Redesigning a minibinder against a beta-lactamase hydrolase-like protein

The target, a phosphatase-like domain-containing protein from Pseudomonadota: MSDFRPLSAQFSVAPQIGIEDVAEAKAQGFALVINNRPDGEEPAAPQGEHISTACAAEGLAYAAIPIGHAGFSHAQIDALDKLLASATGPILAYCRSGTRSTHLWALTRARAGDDVGGIVDAAAKAGYDLSGLRPMLDALSGEK

The starting binder, 63 residues long: MKEFLKLFKKFLEKAENISKLSDDEIINFFAAFIYEYYKNTGELPSEEQLRAAEEAYKRRRAQ

Predicted complex (target, then binder):
Amino acid sequence: MSDFRPLSAQFSVAPQIGIEDVAEAKAQGFALVINNRPDGEEPAAPQGEHISTACAAEGLAYAAIPIGHAGFSHAQIDALDKLLASATGPILAYCRSGTRSTHLWALTRARAGDDVGGIVDAAAKAGYDLSGLRPMLDALSGEK
Amino acid sequence: MKEFLKLFKKFLEKAENISKLSDDEIINFFAAFIYEYYKNTGELPSEEQLRAAEEAYKRRRAQ
């Protein structure tokens, strides 16, 4: 059974997905799959091209925003911000556990001016503890 | 790049038990460094800087 964890009505995260999860994402009405794992991070897992090919076969859009364990640049936040702005439907983002996908989403929404308390609460409901990221969320939300 | 890695290596020297961190603990360890870097510089690291930091972390973890 697929393990899609909603953060908002338009954005869900998941641990590593497989081909069967792509079919399920289509069935649930997702329009875009975002791969947040660098290729080769876990060679035994489906690599980006396998997921991309599955998405094409299902009529889903696919994008990659690779995030290593070292985390986050403005370029990665800008990339997600652009995809959110152009989205035609709900987005599913994945990494190994969903944590990096959740972190990128949280940073992007905080920089965009969303309430940090609401971001942290939404992540917690999905099973992600953002307490360690909270200081950075607060810092980005204070930028003009 | 050299100043960025100097800061990261100092941060890394303060860390304990880095060889035992789970994936999520590694992610949170780096989140703490990025916040320190942001406080000192007003910037998030570039992707190149992040890759270099991850490589330095991996080398230290292997020791």

The site centres on a target loop running from G68 to S73. Next to it lie the target's R96, S97, T99 and R100, and a largely nonpolar helical patch around P135, M136 and L140. The binder lays its second helix across these regions, while its third helix and the preceding loop meet the G68 to S73 stretch.

All structures and binding changes here are computed predictions, not experimental observations. Each round makes replacements in the binder and compares the result with the baseline, meaning the best design so far.

Round 1. F30K+I34F+Y35E+E54L changes positions across the interface. F30 rests on target H69 and A70, I34 on G71, and Y35 on P135 and M136, while E54 touches G68 and hydrogen-bonds to the H69 backbone. The set's predicted effect on binding: probable severe impairment. No reliable bound arrangement emerges, so the baseline stays. Putting charges on nonpolar contacts while removing a hydrogen-bonding group is plausibly costly, but the blame cannot be divided.

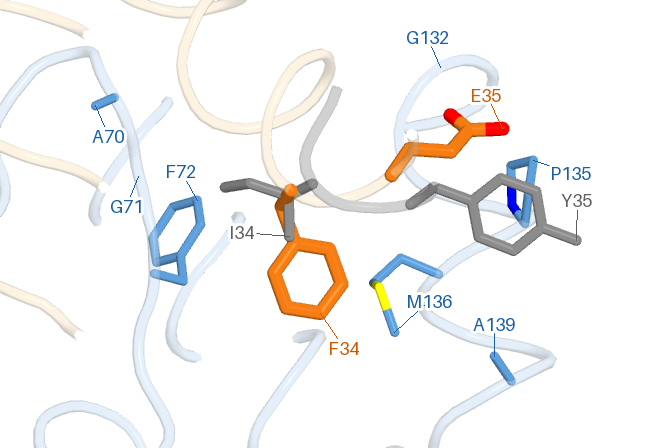
I34F and Y35E overlaid on the earlier design's pose near target G71, P135 and M136, with old side chains gray, new ones orange and target residues blue. These views use one predicted model apiece and draw its polar contacts as dashes; the description keeps to bonds found in a majority of the models.

Round 2. S19K changes a binder loop residue that has no lasting contact with the target. The prediction: no change in binding. The lysine finds no partner either, which probably explains the indifference, and S19 stays.

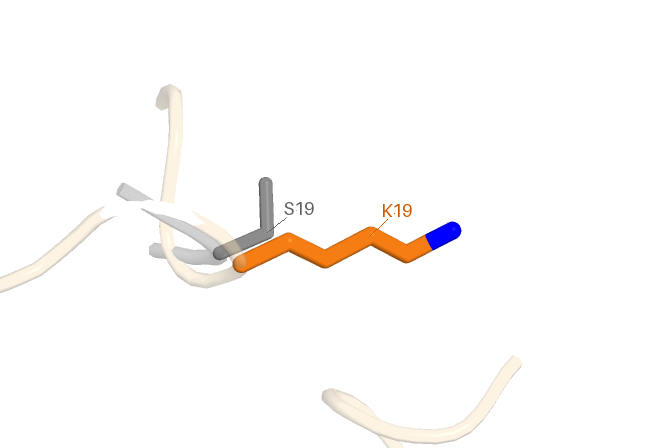
S19K, with no target residue near enough to draw.

Round 3. Y35E+Y38K+L50I+E54R again replaces Y35 and E54, along with Y38 and L50. Y38 lies on target M136, A139 and L140 and hydrogen-bonds to E143, and L50 covers A70 through S73. With these in place, predicted binding falls steeply. The model cannot place the variant with confidence, and it is dropped. Trading both tyrosines for charged residues may strip the cover from the nonpolar patch, though the changes facing the target loop could matter as much.

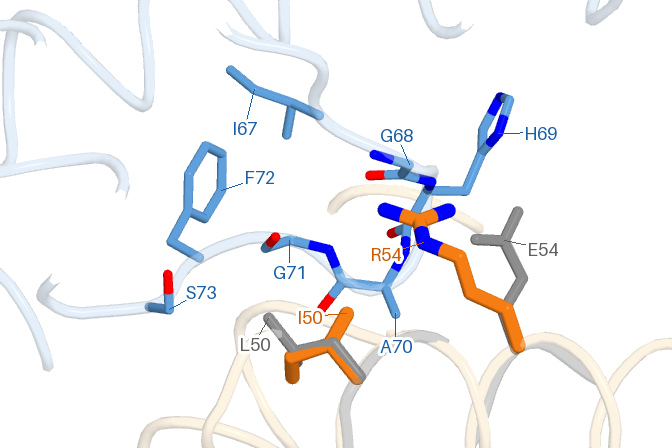
L50I and E54R overlaid on the earlier design's pose beside target G68 through S73.

Round 4. I27Y+F30L+L50M+E54T alters the side chains around the target loop, including I27, which sits against target H69, T99 and R100. The variant is predicted to perform far worse than the baseline. It too lacks a convincing pose and is discarded. No charge is added this time, so shape and reach may be at fault: tyrosine is much bulkier than isoleucine, and threonine is shorter than glutamate.

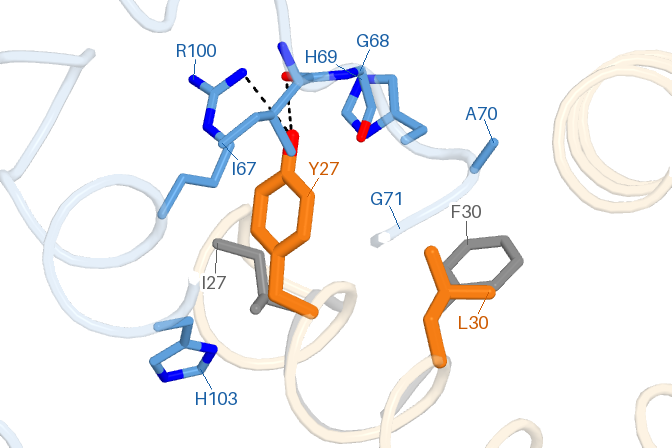
I27Y and F30L near target H69, A70, R100 and H103.

Round 5. E13D+I18L+F30N combines two positions away from the target with F30, whose ring lies on target H69 and A70. Built into the baseline, the set tightens predicted binding and is carried forward. N30 keeps the A70 contact and hydrogen-bonds to the H69 backbone. Binder F8 now reaches A70, and E54 adds hydrogen bonds to H69 and the A70 backbone. A small amide suits exposed loop backbone, but the gain could also come from D13 or L18 adjusting the binder's fold.

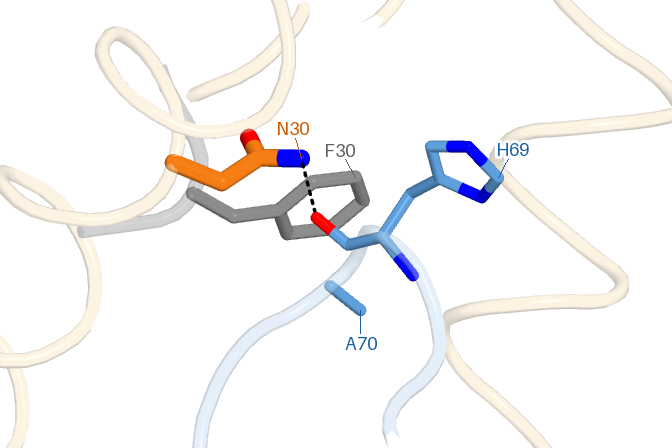
F30N beside target H69 and A70.

Round 6. L12E+D24E+N30F+Y35L replaces L12, which is off the interface, and D24, which hydrogen-bonds to target S97 and T99. It also takes away N30 from the H69 backbone and Y35 from P135 and M136. According to the prediction, this makes the binder much worse at holding the target, so it is set aside. E24 and L35 keep their predecessors' partners, while F30 trades the hydrogen bond for packing. Binder F8 loses target A70, and binder E47 loses S73 and A75. These shifts do not clearly explain so large a drop, and a charge at position 12 may be disturbing the binder's own core.

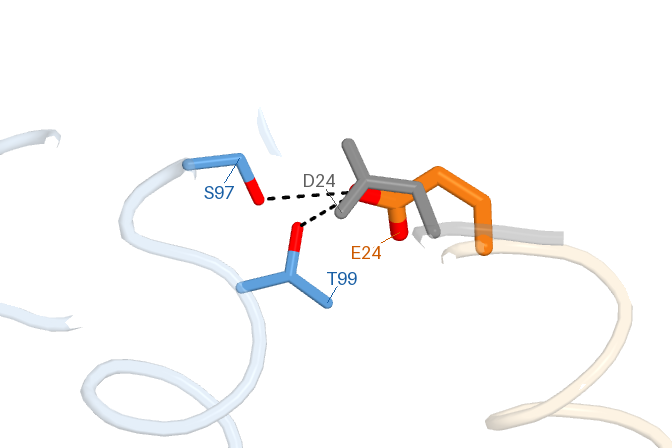
D24E next to target S97 and T99.

Round 7. F8V+L50P+E54D shrinks three residues on the target loop: F8 at A70, L50 along A70 to S73, and E54 at G68 to A70. The predicted verdict: probable heavy impairment. No dependable complex is found, and the baseline stands. Proline may distort the third helix, and valine and aspartate may fall short of their partners.

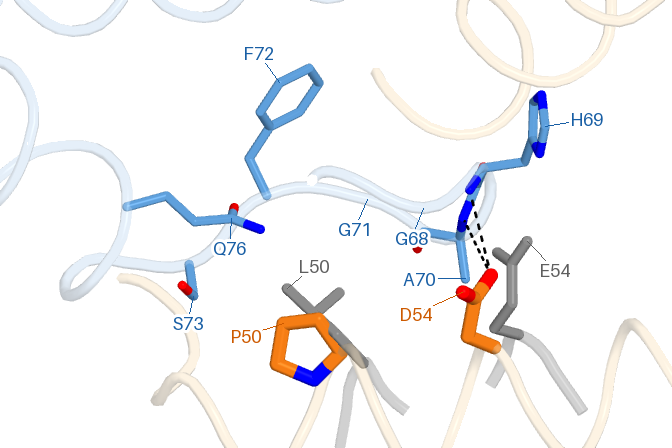
L50P and E54D along target G68 through S73 and Q76.

Round 8. I34L changes a residue whose only steady partner is target G71. The prediction: a better binder, which becomes the baseline. L34 reaches target F72 and M136, and binder Y38 gains contact with L140. As the only replacement, it earns the credit. Leucine branches farther from the backbone than isoleucine, which probably lets it bridge the nonpolar side chains of the loop and the helical patch.

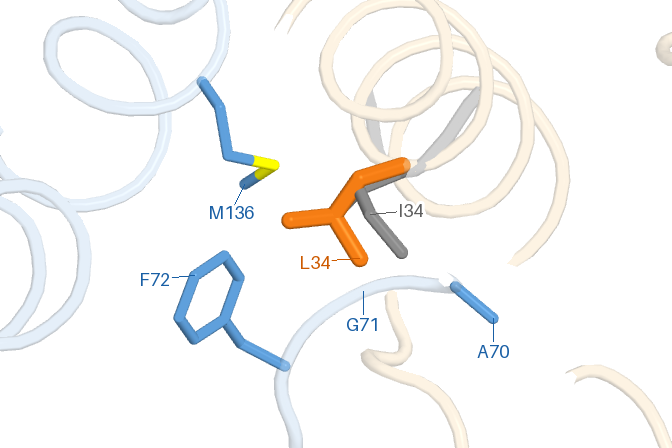
I34L among target A70, G71, F72 and M136.

Round 9. A31N enlarges a small residue resting on target L133. With it in place, predicted binding stays level, and it is not adopted here. N31 keeps L133 and adds a hydrogen bond to target H103. That bond may only repay the cost of taking the amide out of water.

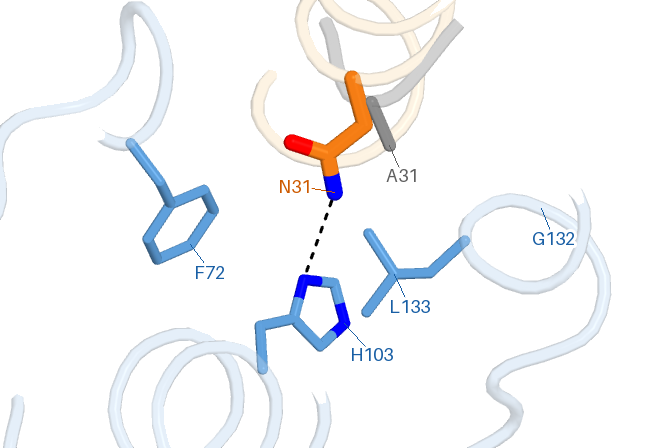
A31N near target F72, H103 and L133.

Round 10. N30Y+A31N+L34W+Y38W reworks the second helix, where N30 meets target H69 and A70, A31 meets L133, L34 meets F72 and M136, and Y38 spans M136 to E143. The variant is predicted to perform far below the baseline and is rejected. Y30 loses the backbone hydrogen bond, and N31 bonds to H103 but leaves L133. W34 gives up F72 and M136 for a bond to the A70 backbone, and W38 loses L140 and E143. Since A31N is harmless alone, crowding by the larger rings is the likelier cause.

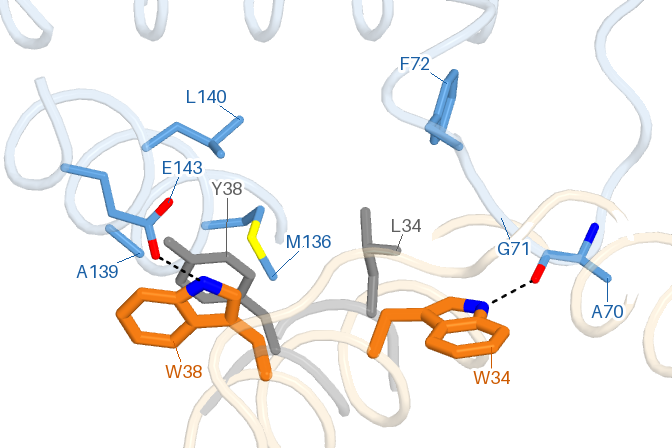
Y38W and L34W near target A70, F72, M136, L140 and E143.

Round 11. E54S shortens the glutamate that lies on target G68 and H69 and hydrogen-bonds to H69, including its backbone. Introduced into the baseline, it loosens predicted binding, so E54 stays. S54 only grazes G68 to A70, and binder Y38 slips off L140. Serine is polar but seems too short to bond with the loop. Reach alone is probably not enough, though, since the long arginine of round 3 also appears in a failed set.

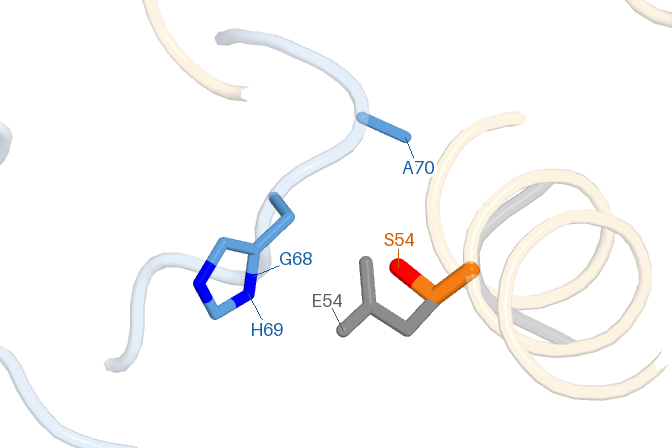
E54S facing target G68, H69 and A70.

Round 12. K58L swaps a third-helix lysine that makes no steady target contact. By the prediction, the binder is no better or worse at holding the target, and K58 stays. L58 does not engage either. Binder E54 now sits near the like-charged target E41, with no evident net penalty.

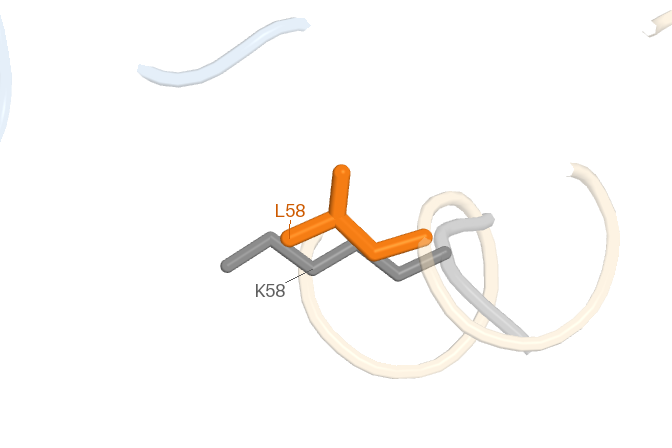
K58L, with no target residue within drawing range.

Round 13. D23E+I27E+Y35W+L50K includes D23, which hydrogen-bonds to target H69, touches R96 and forms a salt bridge with R100. I27 lies against H69, T99, R100 and H103, Y35 against P135 and M136, and L50 along the loop. The predicted result: probable major impairment, leaving the baseline unchanged. E27 gains a salt bridge to R100 and K50 a hydrogen bond to Q76, while W35 keeps the tyrosine's partners. However, positions 23 and 27 both lose H69, binder D24 loses its bond to S97, and N30 shifts its backbone bond from H69 to G71. The new charged contacts apparently cannot make up for the disturbed fit.

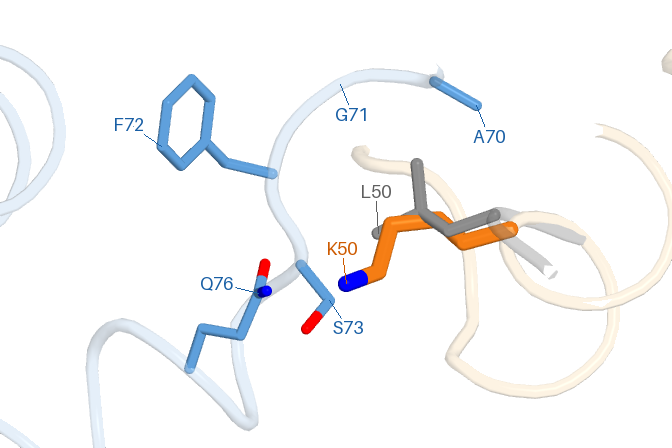
L50K beside target A70 through S73 and Q76.

Round 14. S46T changes a binder loop residue that just brushes target S73. The prediction: binding much as before. T46 is equally peripheral, so its extra methyl group probably has little to press against, and it is not kept here.

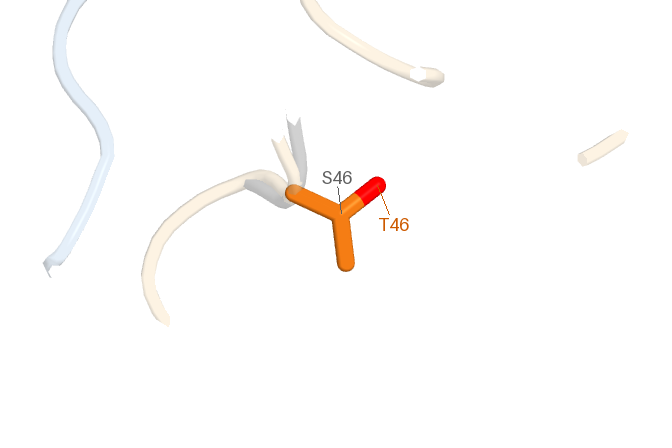
S46T, with no target residue close enough to show.

Round 15. D13E+K20E+N30F changes two noncontacting positions and the asparagine that bonds to the target H69 backbone and touches A70. With these in place, predicted binding holds steady, and the baseline is retained. F30 touches A70 without the hydrogen bond. That bond therefore looks dispensable in this setting, which cautions against crediting F30N for round 5 or blaming N30F for round 6.

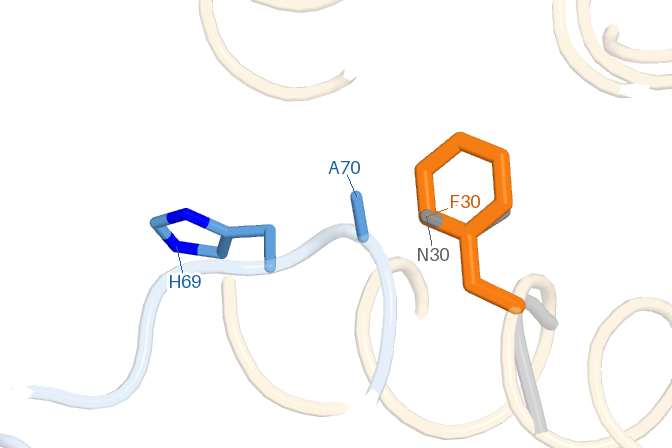
N30F next to target H69 and A70.

Round 16. D24N+I27L+Y35K replaces the aspartate bonded to target S97 and T99, the isoleucine between H69 and the T99 to H103 stretch, and the tyrosine on P135 and M136. The variant is predicted to perform worse than the baseline and is dropped. N24 bonds only to T99, L27 exchanges H69 for F72, and K35 loses M136. Binder D23 moves to S97, giving up its H69 bond and R100 salt bridge, and L34 loses F72. Several modest losses probably add up.

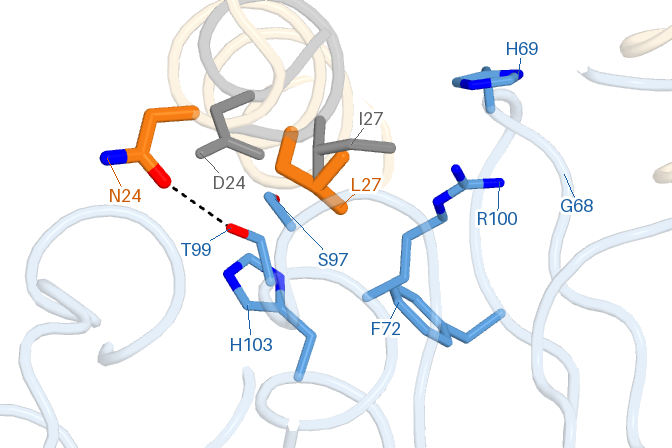
I27L and D24N near target H69, F72, S97, T99 and R100.

Round 17. A56V enlarges a third-helix residue with no regular target partner. Added to the baseline, it preserves predicted binding and is not adopted here. V56 also stays clear of the target. Binder Y38 loses L140, suggesting that this one contact is not decisive.

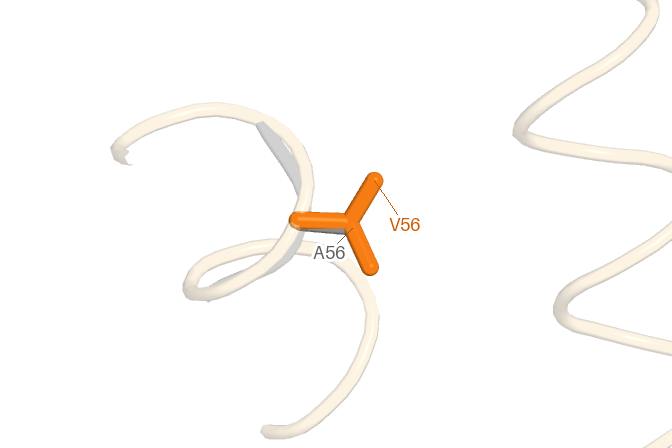
A56V, with no target residue nearby to draw.

Round 18. F11H+A31N+S46T+A56V joins three previously tested replacements with one at F11 in the first helix. F11 and A56 have no steady target contact, A31 rests on target L133, and S46 skims S73. According to the prediction, the set makes the binder better at holding the target, and all four are carried forward. N31 again bonds to H103 while keeping L133, and the others gain no contacts. The three familiar replacements are each neutral alone, so F11H may act through the fold, or small effects may combine. The contacts do not settle which.

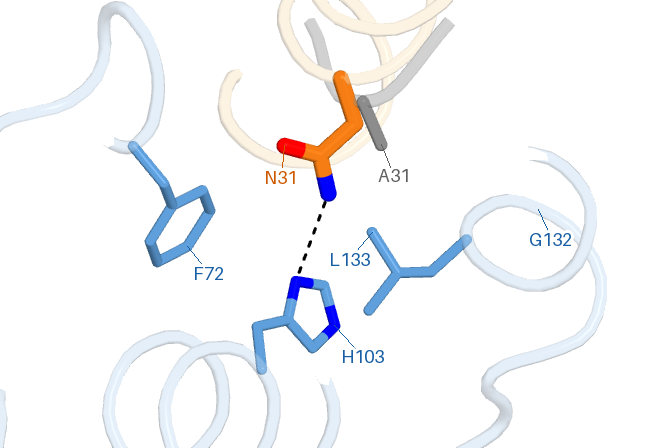
A31N with target F72, H103, G132 and L133 around it.

Round 19. I26V trims a residue lying against target H69. The predicted effect: probably a wash, so I26 stays. V26 still touches H69, and binder Y38 adds packing against E143. The missing carbon seems unnecessary for this contact.

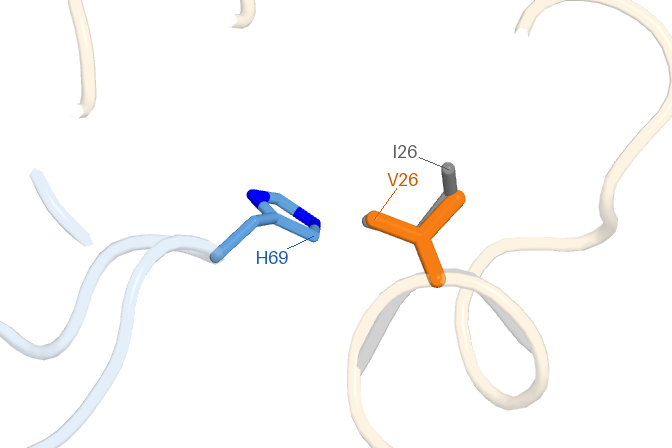
I26V against target H69.

The best design overall comes from round 18. It carries F11H+E13D+I18L+F30N+A31N+I34L+S46T+A56V and is predicted to bind far better than the start, with a confidently modelled interface.

Its sequence: MKEFLKLFKKHLDKAENLSKLSDDEIINFNNAFLYEYYKNTGELPTEEQLRAAEEVYKRRRAQ

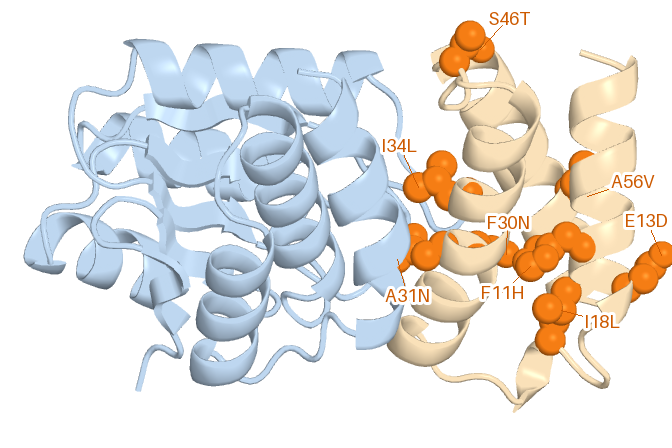
The whole final complex, with the target pale blue, the binder pale orange and side chains that differ from the start shown as orange spheres.

The predictions favor a close fit around the target's G68 to S73 loop. The clearest evidence is for leucine at binder position 34, bridging target F72 and M136, and glutamate at 54, long enough to hydrogen-bond with H69 and the loop backbone. Binder F8, L44 and L50 supply nonpolar cover along this stretch.

On either side, the favored designs keep binder D23 paired with target R100, D24 bonded to S97 and T99, and I27 against H69. Binder Y35 and Y38 cover the patch from target P135 to L140, with the Y38 hydroxyl reaching E143. These positions, like F8 and L50, change only in groups, so their individual importance is less certain, and L44 is untested. There is more freedom at 26 (isoleucine or valine), 30 (asparagine or phenylalanine) and 31 (alanine or asparagine).

The predictions disfavor shortening E54, along with combinations that put charges at 27, 35, 38 or 50, crowd 34 and 38 with tryptophan, or place proline in the third helix. An added hydrogen bond or salt bridge does not by itself improve predicted binding, so preserve the packing first.